Side-chain changes in a minibinder designed against the flagellar export chaperone FliS

Target, FliS from Ureibacillus: MQKKSAHLAYQTSSISTLSPSEVTLRLLKLCLGCLKESKHMIEVNDIEGRNRKLKKAQDIIMELMNLLDLEQEASKALLTLYEYLHHSLVEANIHKDIYKITEVEKHLKKLQKAMEEAIKLKRAKMSFNDII

Starting minibinder, 93 residues: MSRRKKEEEEEEDIFEIALEIFSTLLTIADDPEKLDEFLKNFDPKTRKELREAIEKFLKKLKEDEDKRPEYQLDFFVSIIDILIKSAKEELEE

Backbone model:
């Protein structure tokens, strides 16, 4: 009946303390989890499970696109990258293509690792400033 | 000093800076004069690394234009990594 965990985590009024890059990183990690699970569903021949996980991964990429401020010119370049990844997952689901899923996973992992390191540096600077 | 600077300035996000560089470089990639002018805004080490990244991207495009989105994403990640490396070196000094 109710979908609870993802909605509740997203609805908290204190989410305003997360930066856009931190929200993006969190969504990238969720998407990667769905892709890992979809590959497992292919391995065990769970067609419905695969479809469900791939559709959730696509929805997460749509949320990444919705976070973009399209009045900023730089956001348009990132939108193009997200559209490519979204299209790739749609194609992977239609053709049951585990190689395409793995390809998208590889790209998202590179981005996720780079963002995680960038945020880690930002948090280290903030902690130092708080002490002083 | 640091406390006052913190209160009046927002620290820029490496991801957002990388995105701006990525967008700009994609726009001026085919104009060597604008590319040189833009890259002069960076320290010599970062300038060299950014130039190497865009040259690698353009070389890949010549080899297979059908893979442009894949190469663009790799290019964007390379820019992020370059900025992270620069920021880490600044902290270690």
């Amino acid at each position: 009946m109710q979908k609870k965990s993802a909605h509740l985590a997203y609805q908290t009024s204190s989410i305003s303390t997360l930066s856009p890059s931190e929200v993006t990183l969190r969504l990238l990690k969720l998407c990667l989890g769905c892709l890992k699970e979809s590959k497992h569903m292919i391995e065990v021949n769970d067609i419905e499970g695969r479809n469900r996980k791939l559709k959730k991964a696509q929805d997460i990429i749509m949320e990444l696109m919705n976070l973009l401020d399209l009045e900023q010119e730089a956001s348009k370049a990132l939108l193009t990258l997200y559209e490519y990844l979204h299209h790739s997952l749609v194609e992977a689901n239609i053709h049951k293509d585990i190689y395409k899923i793995t390809e998208v996973e590889k790209h998202l992992k590179k981005l996720q690792k780079a963002m995680e390191e960038a945020i880690k540096l930002k948090r280290a600077k903030m902690s130092f400033n708080d002490i002083i | 000093m640091s406390r006052r600077k913190k209160e009046e300035e927002e620290e820029e996000d490496i991801f957002e800076i990388a995105l701006e560089i990525f967008s700009t470089l994609l726009t001026i990639a085919d104009d060597p004069e604008k590319l040189d002018e833009f890259l002069k805004n960076f320290d010599p080490k970062t300038r060299k690394e950014l130039r190497e990244a865009i040259e690698k991207f353009l070389k890949k495009l010549k080899e297979d234009e059908d893979k442009r989105p894949e190469y663009q994403l790799d290019f964007f990640v390379s820019i992020i990594d370059i900025l992270i490396k620069s920021a880490k070196e600044e902290l270690e000094e």

The site on FliS was almost entirely helical, formed mainly by the stretches from Q72 to L85 and from E103 to K125. Its middle was nonpolar, built from target L78, L81, L111, M115 and several alanines. Around these lay Y84, H107, S21 and charged residues such as E103, K110 and E117. The starting binder covered this surface with helix 2 (I14, F15, L19, F22 and S23) and one face of helix 5 (from P69 to K88).

All structures and outcomes here were computed, with each verdict resting on how a structure prediction rated the interface and none on an experiment. Each variant was made from, and compared with, the best design up to that point, called the working design.

Variant 1, E70S, scored above the starting design. Binder E70, early in helix 5, had hydrogen bonded to target Y84 and rested against Y84 and H107, but it also brought a negative charge close to target E103. Serine gave up the Y84 contact and formed a hydrogen bond with H107. Removing the repulsion while keeping a polar contact probably accounted for the gain, and S70 was carried forward.

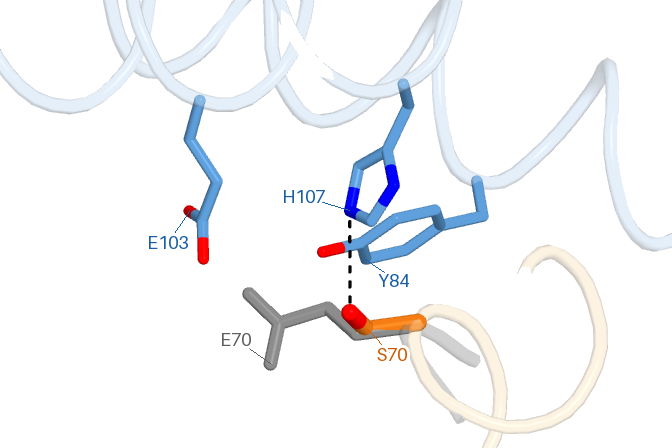
The E70S change beside target Y84, E103 and H107, with the old side chain in gray, the new one in orange and target residues in blue. Throughout, dashed lines are the polar contacts of just the one model drawn; the text follows the consensus of the predictions, so the two can differ.

Variant 2, F76Y, came out behind in the prediction. Binder F76, in helix 5, lay against target L81 and L111, whereas tyrosine met L78 and L111. A hydroxyl group is costly to bury among leucines, which may explain why a new hydrogen bond from binder S70 to target Y84 did not compensate. F76 was retained.

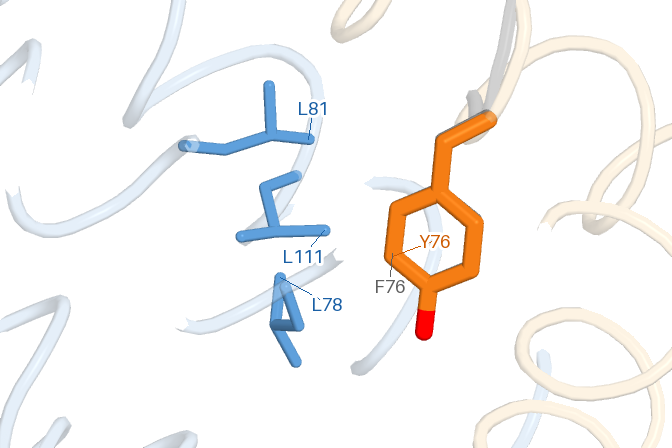
The F76Y change with target L78, L81 and L111.

Variant 3, L73E, was predicted to bind much more weakly and was discarded. Binder L73, in helix 5, had contacted target L81, L85 and H107. Glutamate reached L81, H107, K110 and L111 and hydrogen bonded to H107, but these contacts probably could not repay the cost of stripping water from a carboxylate among leucines. Elsewhere, binder S23 gained a hydrogen bond to the backbone of target E73, while binder F22, V77 and K88 lost their packing against target L81, L111 and E117, respectively.

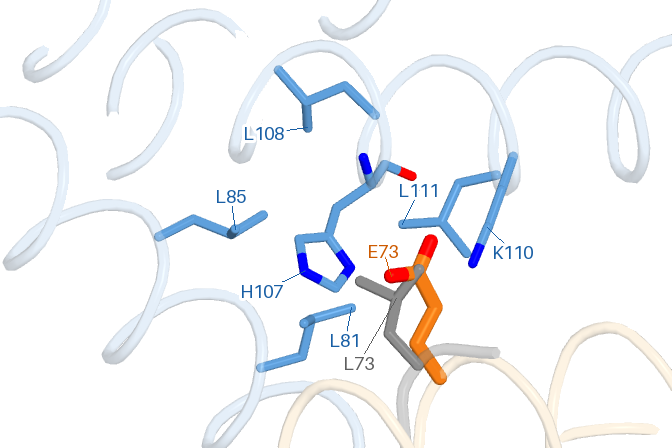
The L73E change with target L81, L85, H107, L108, K110 and L111.

Variant 4, L73M, was favored by the calculation. Methionine preserved the contacts with target L81 and H107 and, in this model, touched Y84 in place of L85. Its flexible, unbranched side chain may have fitted better between the leucine and the aromatic rings while remaining nonpolar. The working design now carried E70S/L73M.

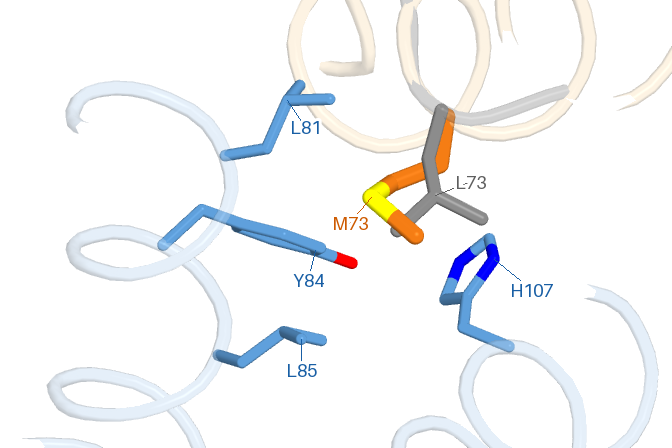
The L73M change with target L81, Y84, L85 and H107.

Variant 5, E16Q, scored about level with the working design and was not adopted. Binder E16, in helix 2, only grazed target S5 and A6. The binder settled somewhat differently with glutamine, which brushed target Q72 just as lightly. Neither side chain appeared to contribute much.

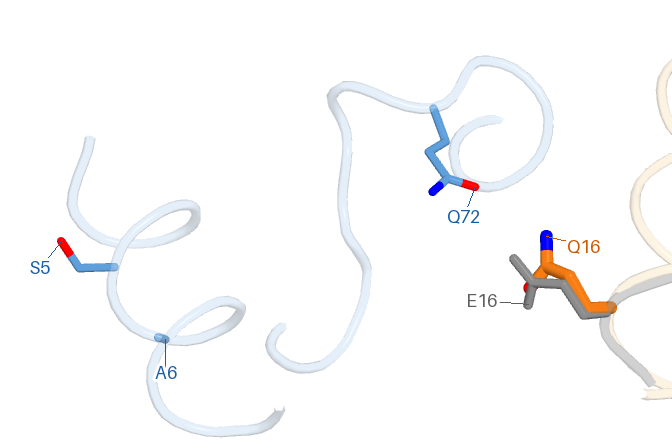
The E16Q change with target S5, A6 and Q72.

Variant 6, I14A/P69K/V77I, scored below the working design. In helix 2, binder I14 had leaned on target A118 and L121, whereas alanine scarcely reached A118. In helix 5, K69 added target T80 to the Y84 contact made by proline, and I77 met K110 and L111 as valine had. The binder moved, bringing its D13 against target K122 and its A87 against L121, but separating its M73, I84 and K88 from target Y84, A114 and L121, respectively. Lost nonpolar contact at position 14 was a plausible cause, although the changes were not tested separately. The variant was set aside.

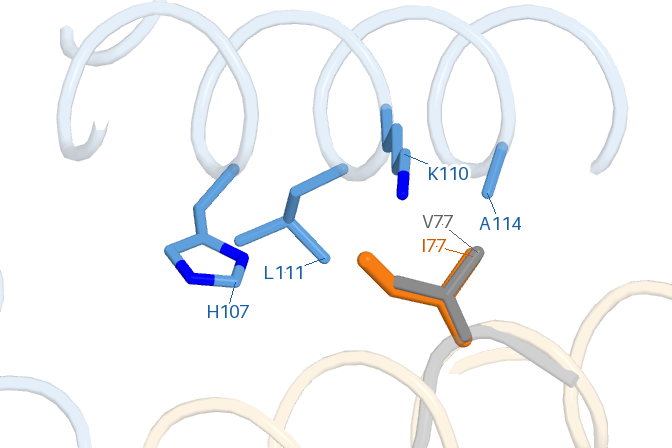
The V77I change with target H107, K110, L111 and A114.

Variant 7, D13L, was expected to hurt binding. Binder D13, in the loop before helix 2, had formed a hydrogen bond with target S21. A leucine side chain cannot do so, and it lay against target F128 instead, in an altered binding position where binder M73 no longer met target Y84. The polar contact may have helped to locate the binder, and D13 was kept.

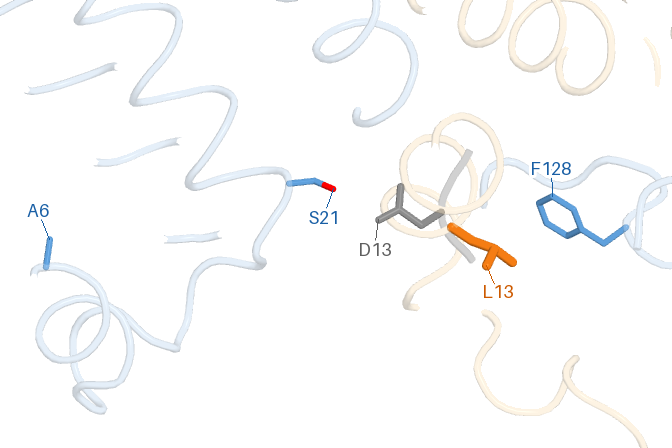
The D13L change with target A6, S21 and F128.

Variant 8, E7I, left the prediction essentially unchanged. Neither glutamate nor isoleucine at this position in binder helix 1 made a lasting contact with FliS, which probably explains why so different a side chain mattered so little. The change was not kept.

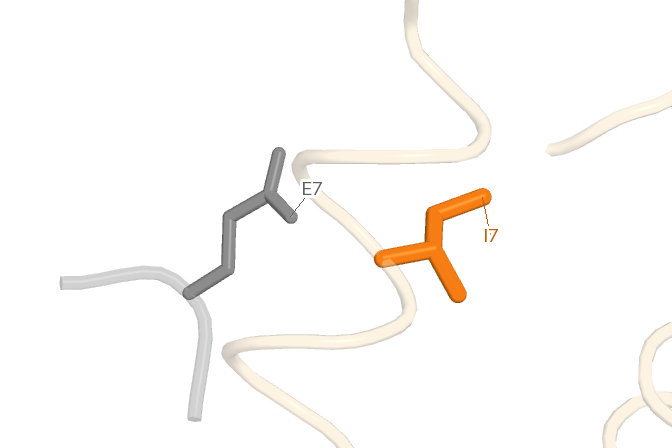
The E7I change, with the old binder superimposed on the new pose and no target residue near enough to be drawn.

Variant 9, S70L, was disfavored by the calculation. Leucine lay against target Y84, E103 and H107 but gave up serine's hydrogen bond to H107. Binder M73 exchanged target Y84 for L111, binder F76 lost target L81, and binder L91 gained target K125. Since serine had come out ahead of both glutamate and leucine, this partly polar edge seemed to suit a small, uncharged hydrogen-bonding residue. S70 stayed.

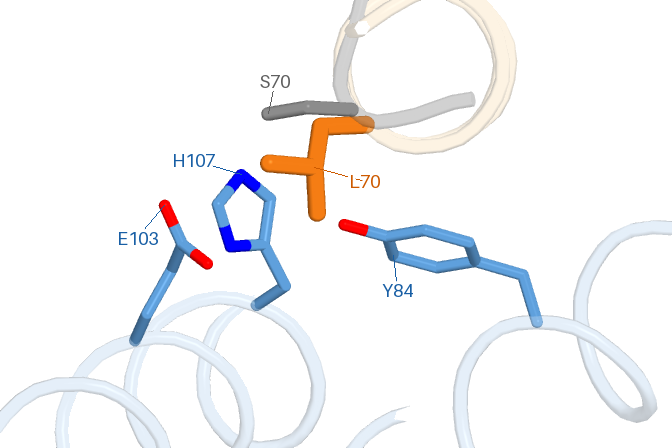
The S70L change with target Y84, E103 and H107.

Variant 10, L19F, came out far behind in the prediction and was dropped. Binder L19, in helix 2, had nestled against target A74 and L78. Phenylalanine kept L78 but touched A9 in place of A74, and binder M73 lost its contact with target Y84. Both side chains are hydrophobic, so the likely difficulty was shape, with a rigid ring too large for the space that leucine filled.

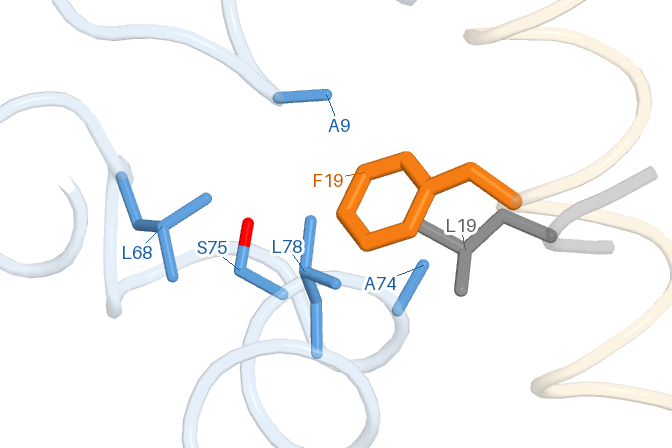
The L19F change with target A9, L68, A74, S75 and L78.

Variant 11, E9I/E10D/I84M, scored far below the working design. Binder loop positions 9 and 10 had no persistent contact with the target before or after. In helix 5, binder I84 had spanned target A114, E117, A118 and L121, and methionine kept all but A114. The binder also shifted, and its M73 parted from target Y84. Position 84 was the natural suspect, but an effect of the loop changes could not be excluded, and the contacts did not fully explain so large a drop. None of the changes was kept.

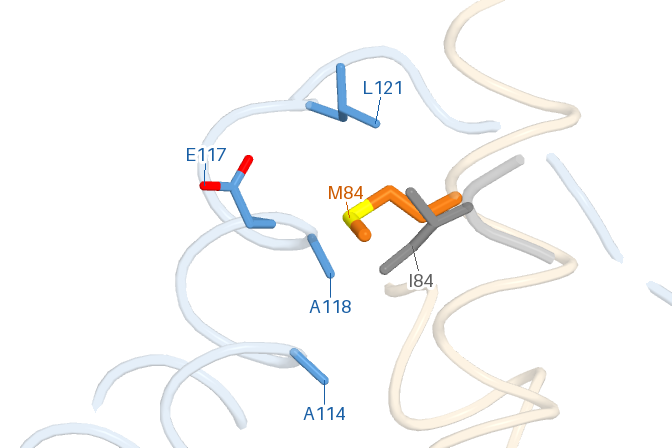
The I84M change with target A114, E117, A118 and L121.

Variant 12, Q72R, was predicted to bind more weakly. At this position in binder helix 5, glutamine and arginine alike made only glancing contact with target T80 and L81. The binder sat differently on the target, but the contacts offered no clear reason for the result. Binder Q72 was retained.

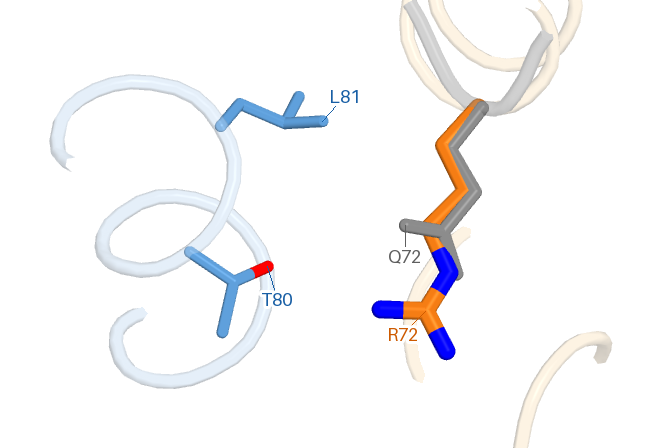
The binder's Q72R change with target T80 and L81.

Variant 13, E8I/E20Q/D74E, came out behind the working design in the prediction. Binder position 8, in helix 1, had no stable contact in either form. In helix 2, E20 had skimmed target Q72 and A74, and glutamine skimmed only A74. The clearest difference lay in helix 5, where binder D74 had formed a salt bridge with target K110 and the longer glutamate merely brushed H107. Binder L91 gained target K125, while binder M73 lost target Y84. The broken salt bridge may have contributed, though this variant did not isolate it. The working design stayed as it was.

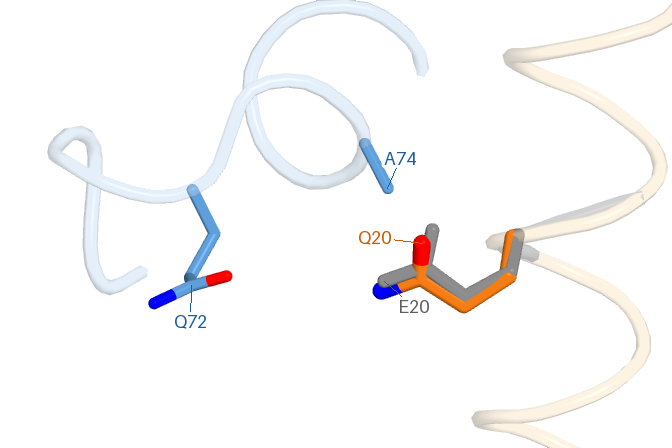
The E20Q change with target Q72 and A74.

Variant 14, M73Q, was strongly disfavored by the calculation. Binder M73 had contacted target L81, Y84 and H107, but with glutamine the binder could not be placed reliably, so no new contacts could be read. Glutamine is close to methionine in size and carries no charge. Taken with L73E, the result suggested that polarity itself was poorly tolerated here, and M73 was kept.

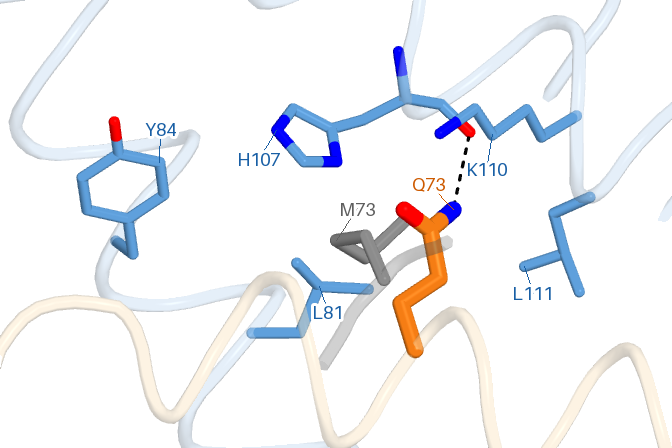
The M73Q change with target L81, Y84, H107, K110 and L111.

Variant 15, F15E/P69K/D81E, was predicted to bind more tightly. Binder F15, in helix 2, had lain against target L78 and M115, whereas glutamate kept M115 and hydrogen bonded to target S21. In helix 5, K69 reached target T80 as well as Y84, and position 81 went from a faint contact with target A114 to no consistent contact. The binder shifted so that its D13 met target K122 and its F76 met L78, perhaps making up for the ring removed at position 15. The new hydrogen bond and the longer reach of lysine could each have helped, but no change could be credited alone, and P69K had also been part of the disfavored variant 6. All three changes entered the working design.

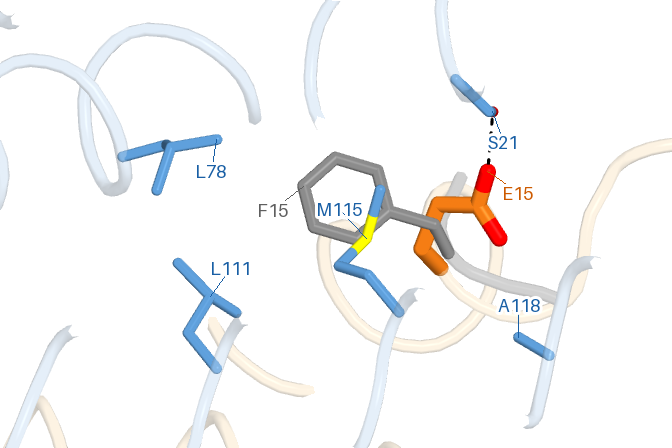
The F15E change with target S21, L78, L111, M115 and A118.

Variant 16, D74F, scored below the new working design. Phenylalanine spread across target K106, H107 and K110 but could not replace the salt bridge from binder D74 to K110. This basic patch appeared to reward a well-placed charge more than added bulk, consistent with variant 13, in which the same bridge was lost. D74 remained.

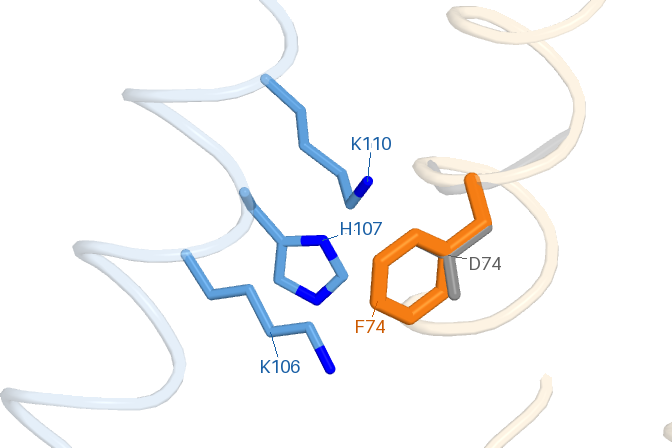
The D74F change with target K106, H107 and K110.

Variant 17, K6M/K60A/A87Q, was expected neither to help nor to hurt appreciably. Binder positions 6, in helix 1, and 60, in helix 4, made no sustained contact with FliS before or after. Late in helix 5, glutamine at position 87 touched target L121 just as alanine had, suggesting room for a larger residue but little benefit from this one. The changes were not adopted.

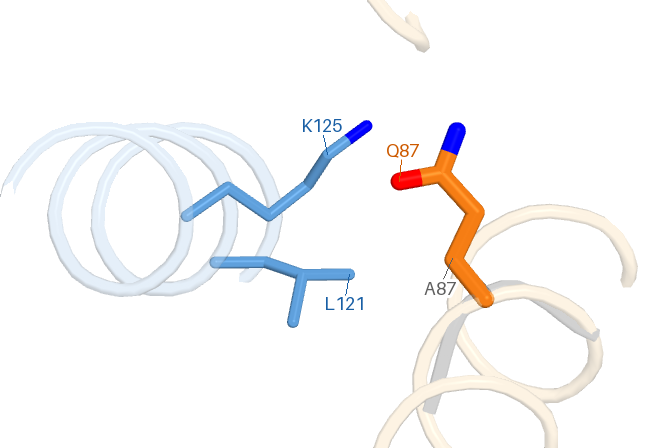
The A87Q change with target L121 and K125.

The best design overall was variant 15, which carried F15E/P69K/E70S/L73M/D81E relative to the start. It scored far above the starting design, and its interface was predicted with confidence.

Final sequence: MSRRKKEEEEEEDIEEIALEIFSTLLTIADDPEKLDEFLKNFDPKTRKELREAIEKFLKKLKEDEDKRKSYQMDFFVSIIEILIKSAKEELEE

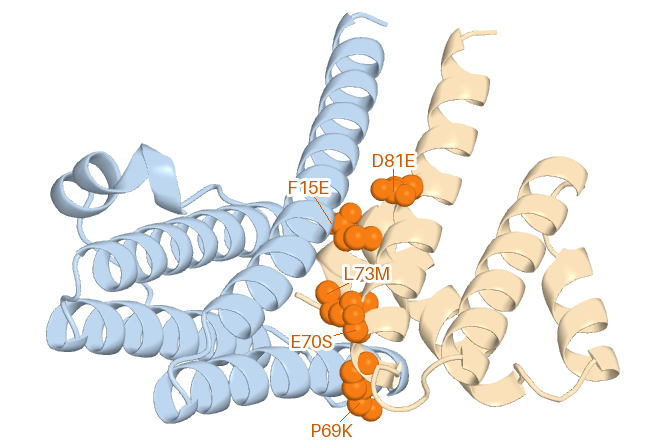
The whole final complex, with the target in pale blue, the binder in pale orange and the side chains that differ from the start as orange spheres.

The predictions favored a binder that covered the nonpolar middle of the FliS site with closely fitting hydrophobic side chains. Binder position 73, facing target L81, Y84, L85 and H107, did best with methionine, less well with leucine and very poorly with glutamate or glutamine. Leucine was strongly preferred to phenylalanine at position 19, against target A74 and L78, and phenylalanine was preferred to tyrosine at position 76, among the target leucines. Binder I14, F22, V77, I80 and I84 completed this surface, although I14, V77 and I84 were changed only in disfavored combinations and F22 and I80 were never varied.

Around that core, the calculation favored polar residues matched to particular partners: binder S70 with target H107, binder D74 with target K110, and binder D13 with target S21 and, in the final model, K122. Binder E15 near target S21 and binder K69 over target T80 and Y84 were favored as part of a set with E81. Salt bridges from binder E11 to target K125 and from binder K88 to target E117 were modelled but not tested. The features to avoid, by these predictions, were polar groups at positions 73 and 76, a bulky ring at position 19, an acidic side chain beside target E103, and hydrophobic replacements that sacrificed a hydrogen bond or salt bridge at the rim.